Biochemist: The target is a bacterial exopolyphosphatase: MSEEKRRLVTRADFDGVVCGALFNELDMIGDIVFAEPSDMQQGRFPVSDKDISANLPYVEGIHLCFDHHISEMERVGEKDNLIIDANAPSATRVIYSHFGGKESFPITFNRRL

The starting nanobody is: QLQLVETGGGLVKPGGSLRLSCVVSGFTTKILNDAWVRQAPGKELEWVSTIIEGLGGTYYEDSVRGRFTISTDNAKNTLYLQMSSLKPEDTAVYYCARLNAKIFVIATWKNPWGQGTQVTVSS

Modelled complex:
Amino acid sequence: MSEEKRRLVTRADFDGVVCGALFNELDMIGDIVFAEPSDMQQGRFPVSDKDISANLPYVEGIHLCFDHHISEMERVGEKDNLIIDANAPSATRVIYSHFGGKESFPITFNRRL
Amino acid sequence: QLQLVETGGGLVKPGGSLRLSCVVSGFTTKILNDAWVRQAPGKELEWVSTIIEGLGGTYYEDSVRGRFTISTDNAKNTLYLQMSSLKPEDTAVYYCARLNAKIFVIATWKNPWGQGTQVTVSS
């Protein structure tokens, strides 16, 4: 049985929509929704193991969380499903590197450039 | 070389309409993952709208939802932004951008998009 595609929860900004494009290339998500960091932290935006988040606070129960702010690690500690790279300029870069970089994002996709 | 050329800007009164165009050249390309961004004087770049194949098609920043429509004409390699009910707050230089890992990395460290097209909404 194939895994069900997840919902990407991210900020409504350029980094967030490029994260969506990357996950779409990997065929990992079926939808993008936008949330504010405070709504994530305060429980006003419900998430589950059907969700991947990017550039938003970690919420217990999420499938995967990608971030590039070391302060998130300091806030919640290490989690197996929290992927942080404080040297990355964006959540997009964290995702790109995590999934194997150019080996996972082949030239065929990039030929649109 | 990939080139993105924005046109269609101008001066319009509040409540008016404009259609922006972005012609993509330099590759045989289909518009699948492209965006409009804007920059008001003294402000950082703001995402406006995106088209992503396979994910419901189109996405909009909240302040433009219902007023702006992103679309494509792949026969002409052209991305459009139809803007309606324009407000002074929409005044900015508008740029188109291509969304993928290589272009996004370049965009965050350099400005690989075109010269932009000025939209001014004023009485």
């Amino acid at each position: 049985m194939s895994e069900e595609k997840r919902r990407l929860v991210t900020r409504a900004d350029f980094d967030g929509v490029v994260c969506g494009a990357l996950f779409n290339e990997l065929d990992m998500i079926g939808d993008i929704v936008f949330a504010e960091p405070s709504d994530m932290q305060q429980g006003r935006f419900p998430v589950s193991d059907k969700d991947i988040s990017a550039n938003l606070p970690y919420v217990e129960g999420i499938h995967l969380c990608f971030d590039h702010h070391i302060s998130e690690m300091e806030r919640v500690g290490e989690k197996d499903n929290l992927i942080i790279d404080a040297n990355a300029p964006s959540a997009t870069r964290v995702i790109y590197s995590h999934f194997g970089g150019k080996e996972s994002f082949p030239i065929t996709f990039n030929r649109r450039l | 070389q990939l080139q993105l050329v924005e046109t269609g800007g101008g001066l319009v009164k509040p409540g008016g309409s404009l259609r922006l165009s972005c012609v993509v050249s330099g590759f045989t390309t289909k518009i699948l993952n492209d965006a409009w961004v804007r920059q008001a004087p003294g402000k950082e770049l703001e995402w406006v709208s995106t088209i992503i194949e396979g994910l419901g098609g189109t996405y909009y920043e909240d302040s433009v939802r219902g007023r702006f429509t992103i679309s494509t004409d792949n026969a002409k390699n052209t991305l459009y932004l139809q803007m309606s009910s324009l407000k002074p707050e929409d005044t900015a230089v508008y740029y188109c951008a291509r969304l993928n890992a290589k272009i996004f990395v370049i965009a965050t460290w350099k400005n690989p998009w075109g010269q932009g097209t000025q939209v001014t909404v004023s009485s």

Structural biologist: Every structure and outcome here is computed, by predicting the complex and assessing its interface, and none is measured.

Biochemist: Numbering sequentially along each chain, the first trial swaps G to S at position 56, in the binder's CDR2. What happens?

Structural biologist: Predicted affinity rises. The glycine has no stable partner, whereas the serine hydrogen-bonds to target D31. A small hydroxyl group seems well suited to that carboxylate. This variant becomes the incumbent, the best design so far and the basis for further swaps.

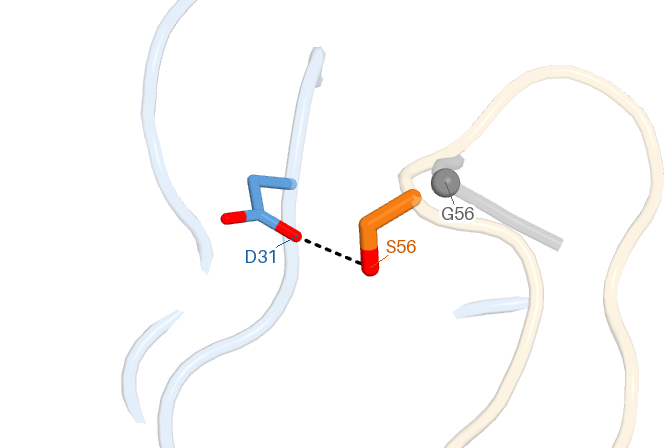
G to S at position 56 beside target D31, with the old residue gray, the new one orange and the target blue. Here and below, any dashes link polar atoms that lie close in one sampled model; the text counts only contacts that most of the models share.

Biochemist: What about N to M at position 33, in CDR1?

Structural biologist: It is a far poorer predicted binder, and the incumbent stays. The asparagine rests against target A21, while the methionine meets target V17 in a different binding arrangement. The longer side chain may not fit the original one.

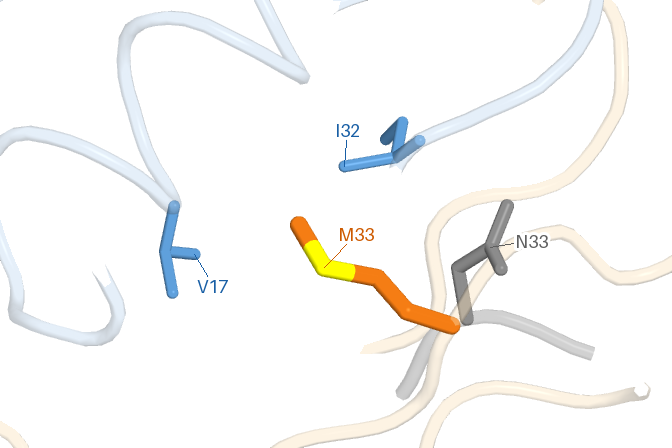
N to M at position 33 with target V17 and I32, the old binder superimposed on the new pose.

Biochemist: And Y to M at position 59, in CDR2?

Structural biologist: That is predicted to weaken binding, so the tyrosine stays. It hydrogen-bonds to target D31 and lies against I32 and F34. Methionine, lacking both ring and hydroxyl, keeps only F34. The binder shifts and finds contacts elsewhere, but its I52, E53 and L55 all let go of target N24.

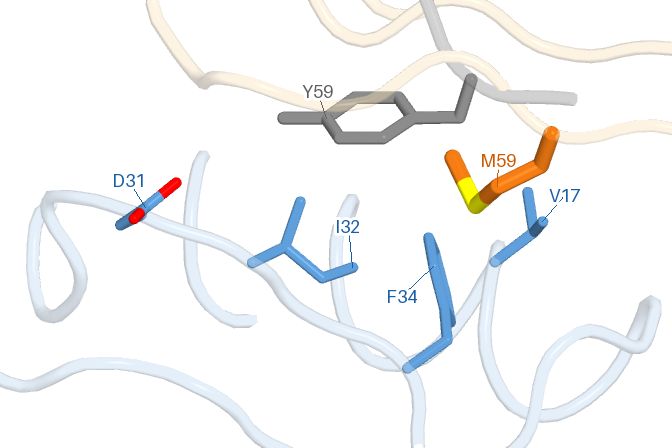
Y to M at position 59 with target V17, D31, I32 and F34.

Biochemist: How does L to K at position 55 fare, together with R to K at position 98?

Structural biologist: The pair is much less likely to bind, by the model, and is dropped. In the incumbent, L55 of CDR2 nestles among target N24, I29, G30 and I32, while R98 of CDR3 has no regular partner. The variant cannot be placed reliably. A charge on that largely nonpolar patch is a plausible cause, but neither swap is tested alone.

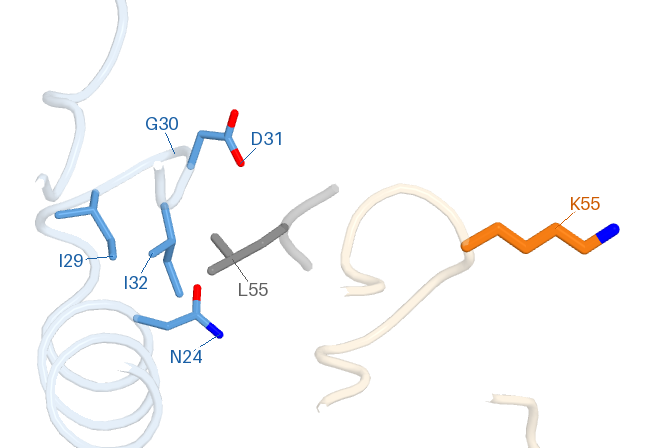
L to K at position 55, overlaid on the earlier pose, with target N24, I29, G30, D31 and I32.

Biochemist: What does F to H at position 104, in CDR3, do?

Structural biologist: Predicted affinity falls sharply, so the phenylalanine is kept. It touches target F14, D15, V18 and T92, and with histidine no convincing complex emerges. The smaller, more polar ring is probably a poor substitute against the hydrophobic F14 and V18.

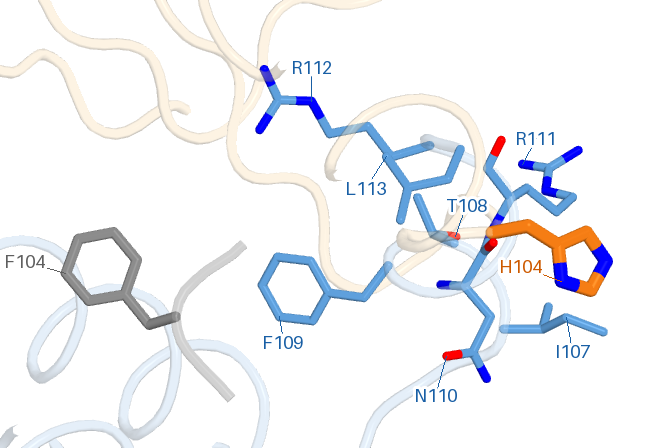
F to H at position 104, overlaid on the earlier pose, with target residues I107 through L113.

Biochemist: Back in CDR2, what about S to Y at position 56?

Structural biologist: It is predicted to be harmful, and serine remains. The hydrogen bond to target D31 disappears, and the tyrosine finds no lasting contact, perhaps because its hydroxyl sits too far out. As the binder moves, its A101 leaves target L22 and its W113 leaves target F14.

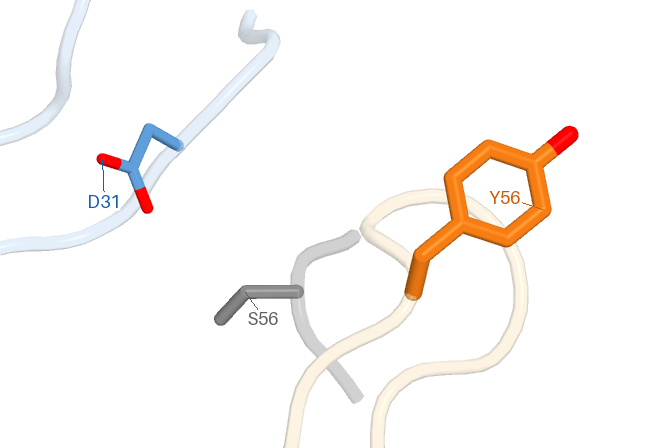
S to Y at position 56 with target D31.

Biochemist: The next trial pairs K to P at position 102 with V to Y at position 105, both in CDR3. What is the result?

Structural biologist: It is a better predicted binder, and both swaps enter the incumbent. The lysine only grazes target F109, whereas the proline sits against it. Likewise, the valine just brushes target Y96, whereas the tyrosine engages both Y96 and L22. Binder A101 loses L22 as the pose adjusts. Fuller packing on these hydrophobic residues may explain the gain, though the credit cannot be divided.

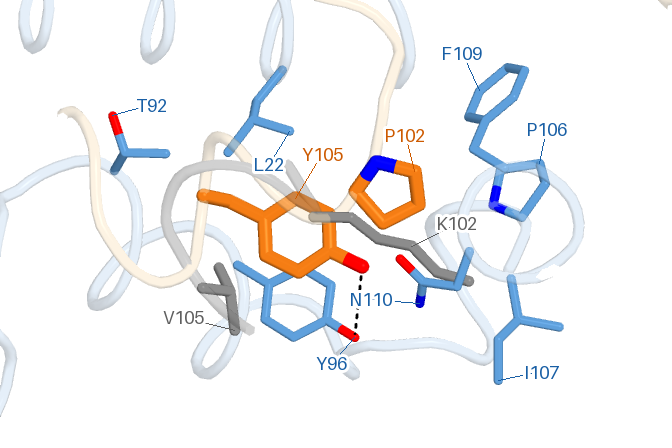
K to P at position 102 and V to Y at position 105, with target residues including L22, Y96 and F109.

Biochemist: Then N to P at position 100, with Y to G at position 105?

Structural biologist: Predicted affinity falls, and neither is kept. Binder N100 hydrogen-bonds to target E25 and touches F109, while binder Y105 covers L22 and Y96. Neither replacement holds a contact. The pose moves and binder I52 reaches target A21, apparently too little to compensate.

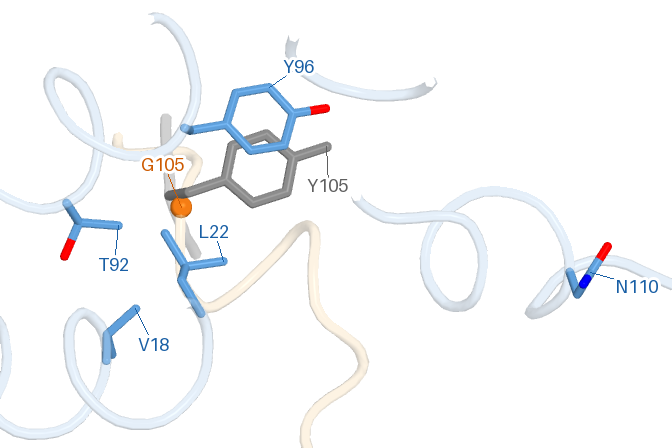
Y to G at position 105, with target residues including V18, L22 and Y96.

Biochemist: What about Y to V at position 59, plus I to D at position 106?

Structural biologist: The model makes this variant less likely to bind, so the incumbent stands. Valine touches target V17 and F34 but gives up I32 and the hydrogen bond to D31. In CDR3, aspartate loses the isoleucine's contact with target R93, which binder Y105 picks up. Framework contacts with target F14 and F34 also slip. Either swap could be responsible, although the earlier methionine already suggests that the tyrosine matters.

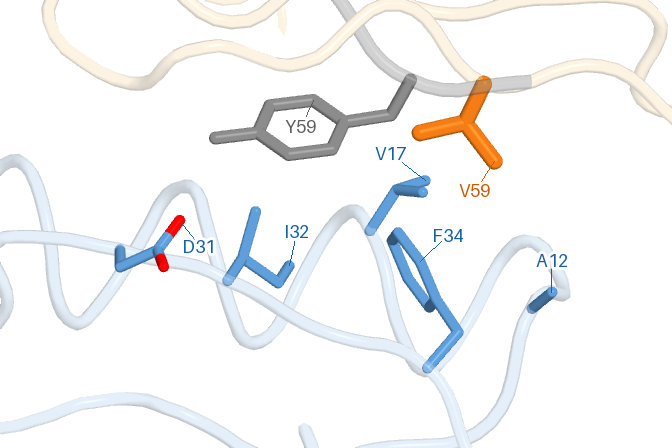
Y to V at position 59 with target A12, V17, D31, I32 and F34.

Biochemist: And I to V at position 52, in CDR2, with A to L at position 101, in CDR3?

Structural biologist: Together they are predicted to weaken binding and are set aside. Valine still meets target N24, as isoleucine does. The alanine only skims target F109, and the leucine has no consistent partner. The pose shifts, but these small contact changes do not explain the result.

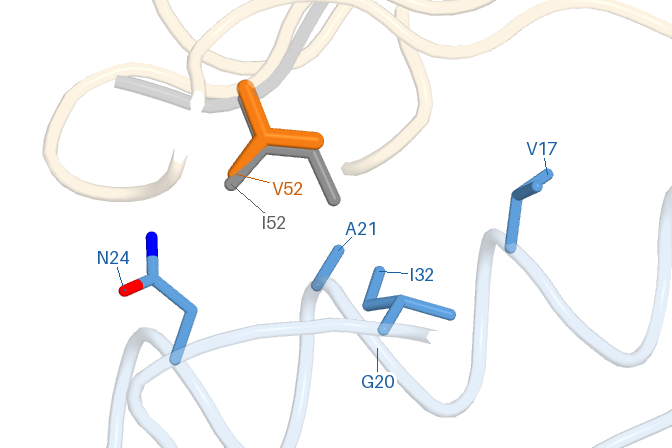
I to V at position 52 with target V17, G20, A21, N24 and I32.

Biochemist: How about I to N at position 52, with N to F at position 100?

Structural biologist: That is a much poorer predicted binder, and it is discarded. The incumbent's I52 leans on target N24, and its N100 engages E25 and F109. The variant has no dependable placement, so its contacts cannot be read, and this trial alone cannot separate the swaps.

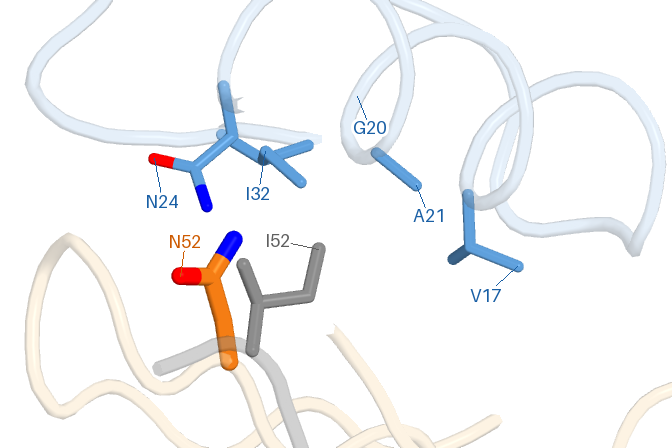
I to N at position 52, overlaid on the earlier pose, with target residues including A21 and N24.

Biochemist: Suppose I to N at position 52 comes with Y to P at position 105 instead?

Structural biologist: Predicted affinity again drops steeply, and the incumbent holds. The model settles on no clear arrangement. Proline removes the ring that meets target L22 and Y96 and constrains the loop, but the shared asparagine is also a suspect.

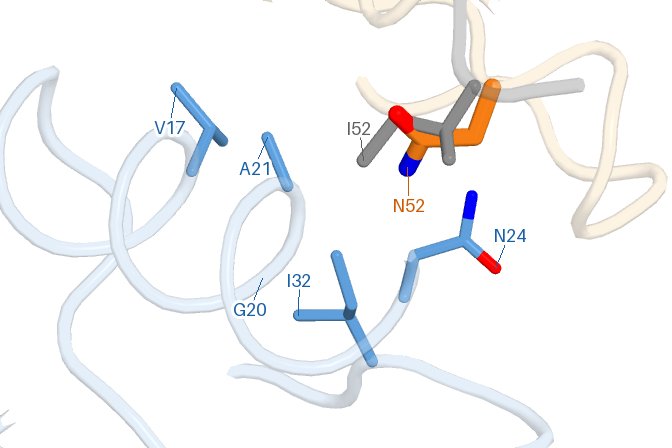
I to N at position 52 in this paired variant, set on the earlier pose, with target V17, G20, A21, N24 and I32.

Biochemist: And I to N at position 52 by itself?

Structural biologist: It is predicted to be very harmful, so isoleucine stays. The binder again cannot be positioned with confidence. This swap is enough to account for both preceding losses, which therefore say little about its companions. Although binder I52 touches the polar N24, target V17, A21 and I32 lie nearby, and the spot seems to need a nonpolar side chain.

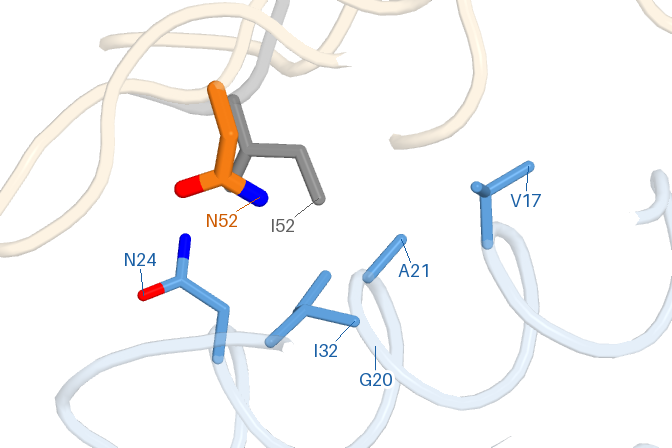
I to N at position 52 alone, set on the earlier pose, with target V17, G20, A21, N24 and I32.

Biochemist: What does L to F at position 55 do?

Structural biologist: It is predicted to be harmless, with no clear gain, so the incumbent keeps leucine. Phenylalanine covers the same target residues, N24, I29, G30 and I32, and adds D31. With a shift in pose, binder Y59 also hydrogen-bonds to the backbone of target I32. The patch appears to accept either hydrophobic shape, and extra contacts need not improve the prediction.

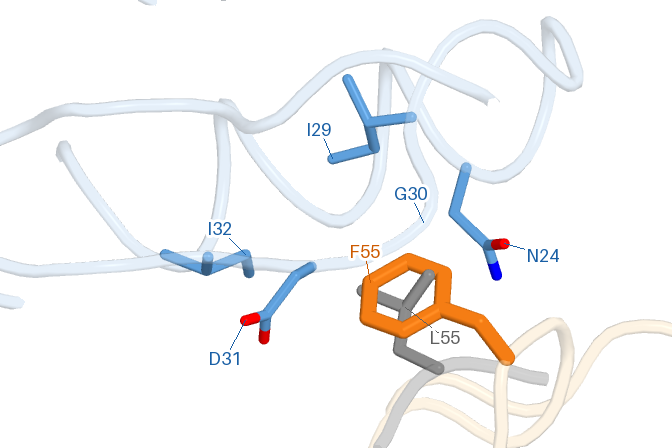
L to F at position 55 with target N24, I29, G30, D31 and I32.

Biochemist: What about T to S at position 29, in CDR1, with N to L at position 100?

Structural biologist: The pair is predicted to strengthen binding and joins the incumbent. Leucine gives up the hydrogen bond to target E25, keeps F109, and adds A21 and I107. As the binder resettles, its I52 takes over target A21 from its N33, its Y59 bonds to the backbone of target I32, and its R98 makes a backbone hydrogen bond to target N110. Binder position 29 has no persistent contact either way, so leucine's hydrophobic packing is the likelier cause, though it is not isolated.

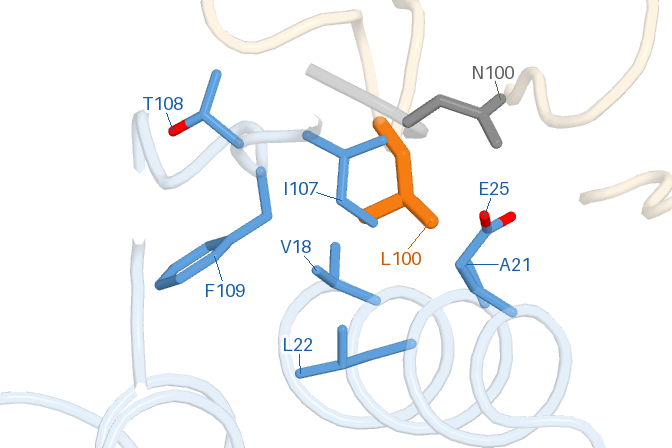
N to L at position 100, with target residues including A21, E25, I107 and F109.

Biochemist: How does S to Y at position 56 fare alongside L to H at position 99, in CDR3?

Structural biologist: It is far less likely to bind, by the model, and neither swap survives. The incumbent's L99 sits against target F14, V17 and A21 and shares a backbone hydrogen bond with N110, while its S56 bonds to D31. The variant yields no trustworthy pose. Tyrosine is already unfavorable in an earlier trial, and a polar histidine on that hydrophobic surface probably adds to the damage.

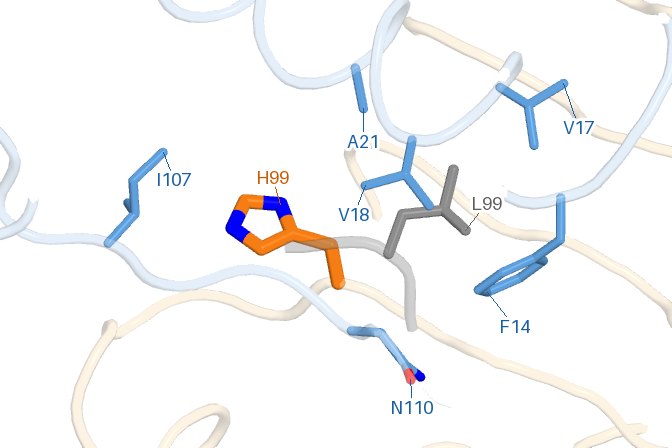
L to H at position 99, overlaid on the earlier pose, with target residues including F14, V17, A21 and N110.

Biochemist: And S to R at position 56, with L to W at position 99?

Structural biologist: Predicted affinity falls a long way, leaving the incumbent in place. Despite its positive charge, arginine does not keep serine's bond to target D31. Tryptophan touches target F14 and V18 but loses V17, A21 and the N110 backbone bond. In the shifted pose, binder Y59 and R98 lose their backbone-mediated bonds, and binder D62 approaches the similarly charged target E36. Tryptophan may be too bulky, though both swaps could contribute.

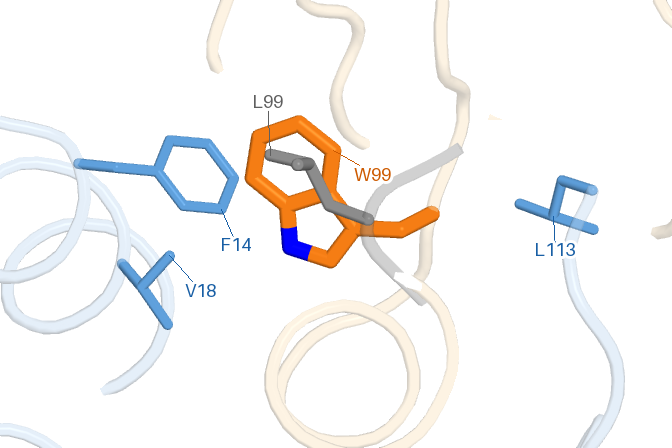
L to W at position 99 with target F14, V18 and L113, the old binder superimposed on the new pose.

Biochemist: What about K to R at position 30, in CDR1, with L to A at position 99?

Structural biologist: This is a far poorer predicted binder and is not adopted. Arginine forms a salt bridge with target E25, where lysine has no fixed partner. Alanine, however, loses the leucine's contacts and scarcely reaches target V18. The binder shifts, and its R98, L100 and A101 part from target N110, A21 and T108 respectively. Losing the leucine probably outweighs the new salt bridge.

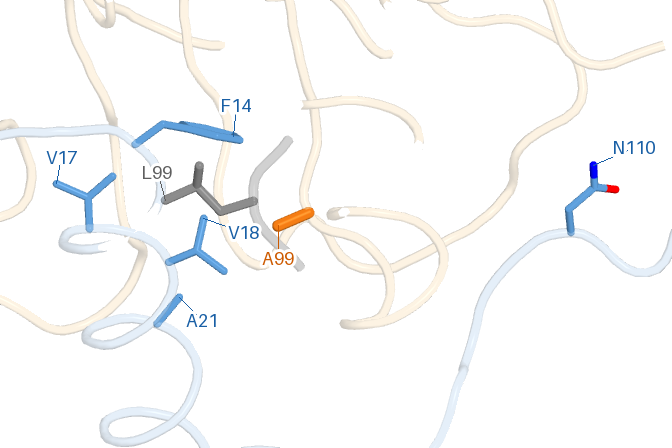
L to A at position 99 with target F14, V17, V18, A21 and N110.

Biochemist: Which design comes out best overall?

Structural biologist: The one carrying G to S at position 56, K to P at position 102, V to Y at position 105, T to S at position 29 and N to L at position 100. It is a far better predicted binder than the start, with a confidently modelled interface.

Its sequence is: QLQLVETGGGLVKPGGSLRLSCVVSGFTSKILNDAWVRQAPGKELEWVSTIIEGLSGTYYEDSVRGRFTISTDNAKNTLYLQMSSLKPEDTAVYYCARLLAPIFYIATWKNPWGQGTQVTVSS

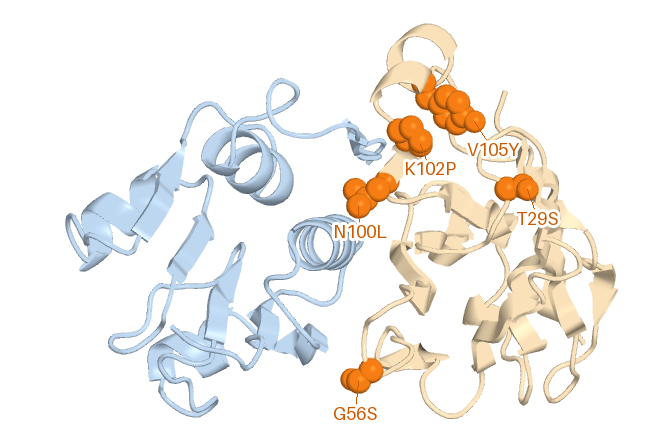
The whole final complex, with the target pale blue, the binder pale orange and the side chains that differ from the start as orange spheres.

Biochemist: So what does this target want from a binder?

Structural biologist: The predictions favor hydrophobic cover for the target's helical F14, V17 and A21. The binder's framework V37, W47 and W113 and its CDR2 T50 contribute, though no trial varies them. Medium-sized aliphatic side chains do best nearby: isoleucine at binder position 52 and, judging from paired swaps, leucine at 99 and 100.

Around target I29 to F34, they favor leucine or phenylalanine at binder position 55, a small hydrogen-bonding serine at 56, and tyrosine at 59, which both packs and bonds to target D31.

In the final model, CDR3 runs along target P106 to N110, with backbone hydrogen bonds from binder R98, L99, A101 and I103. Binder P102 and Y105 are favored as a pair, and F104 over histidine, but none is among the final contacts, so their roles are less certain.

The predictions argue against a polar residue at binder position 52, methionine at 33, large side chains at 56 and replacing Y59. With the caution due to paired swaps, they also disfavor lysine at 55 and anything much smaller, bulkier or more polar than leucine at 99.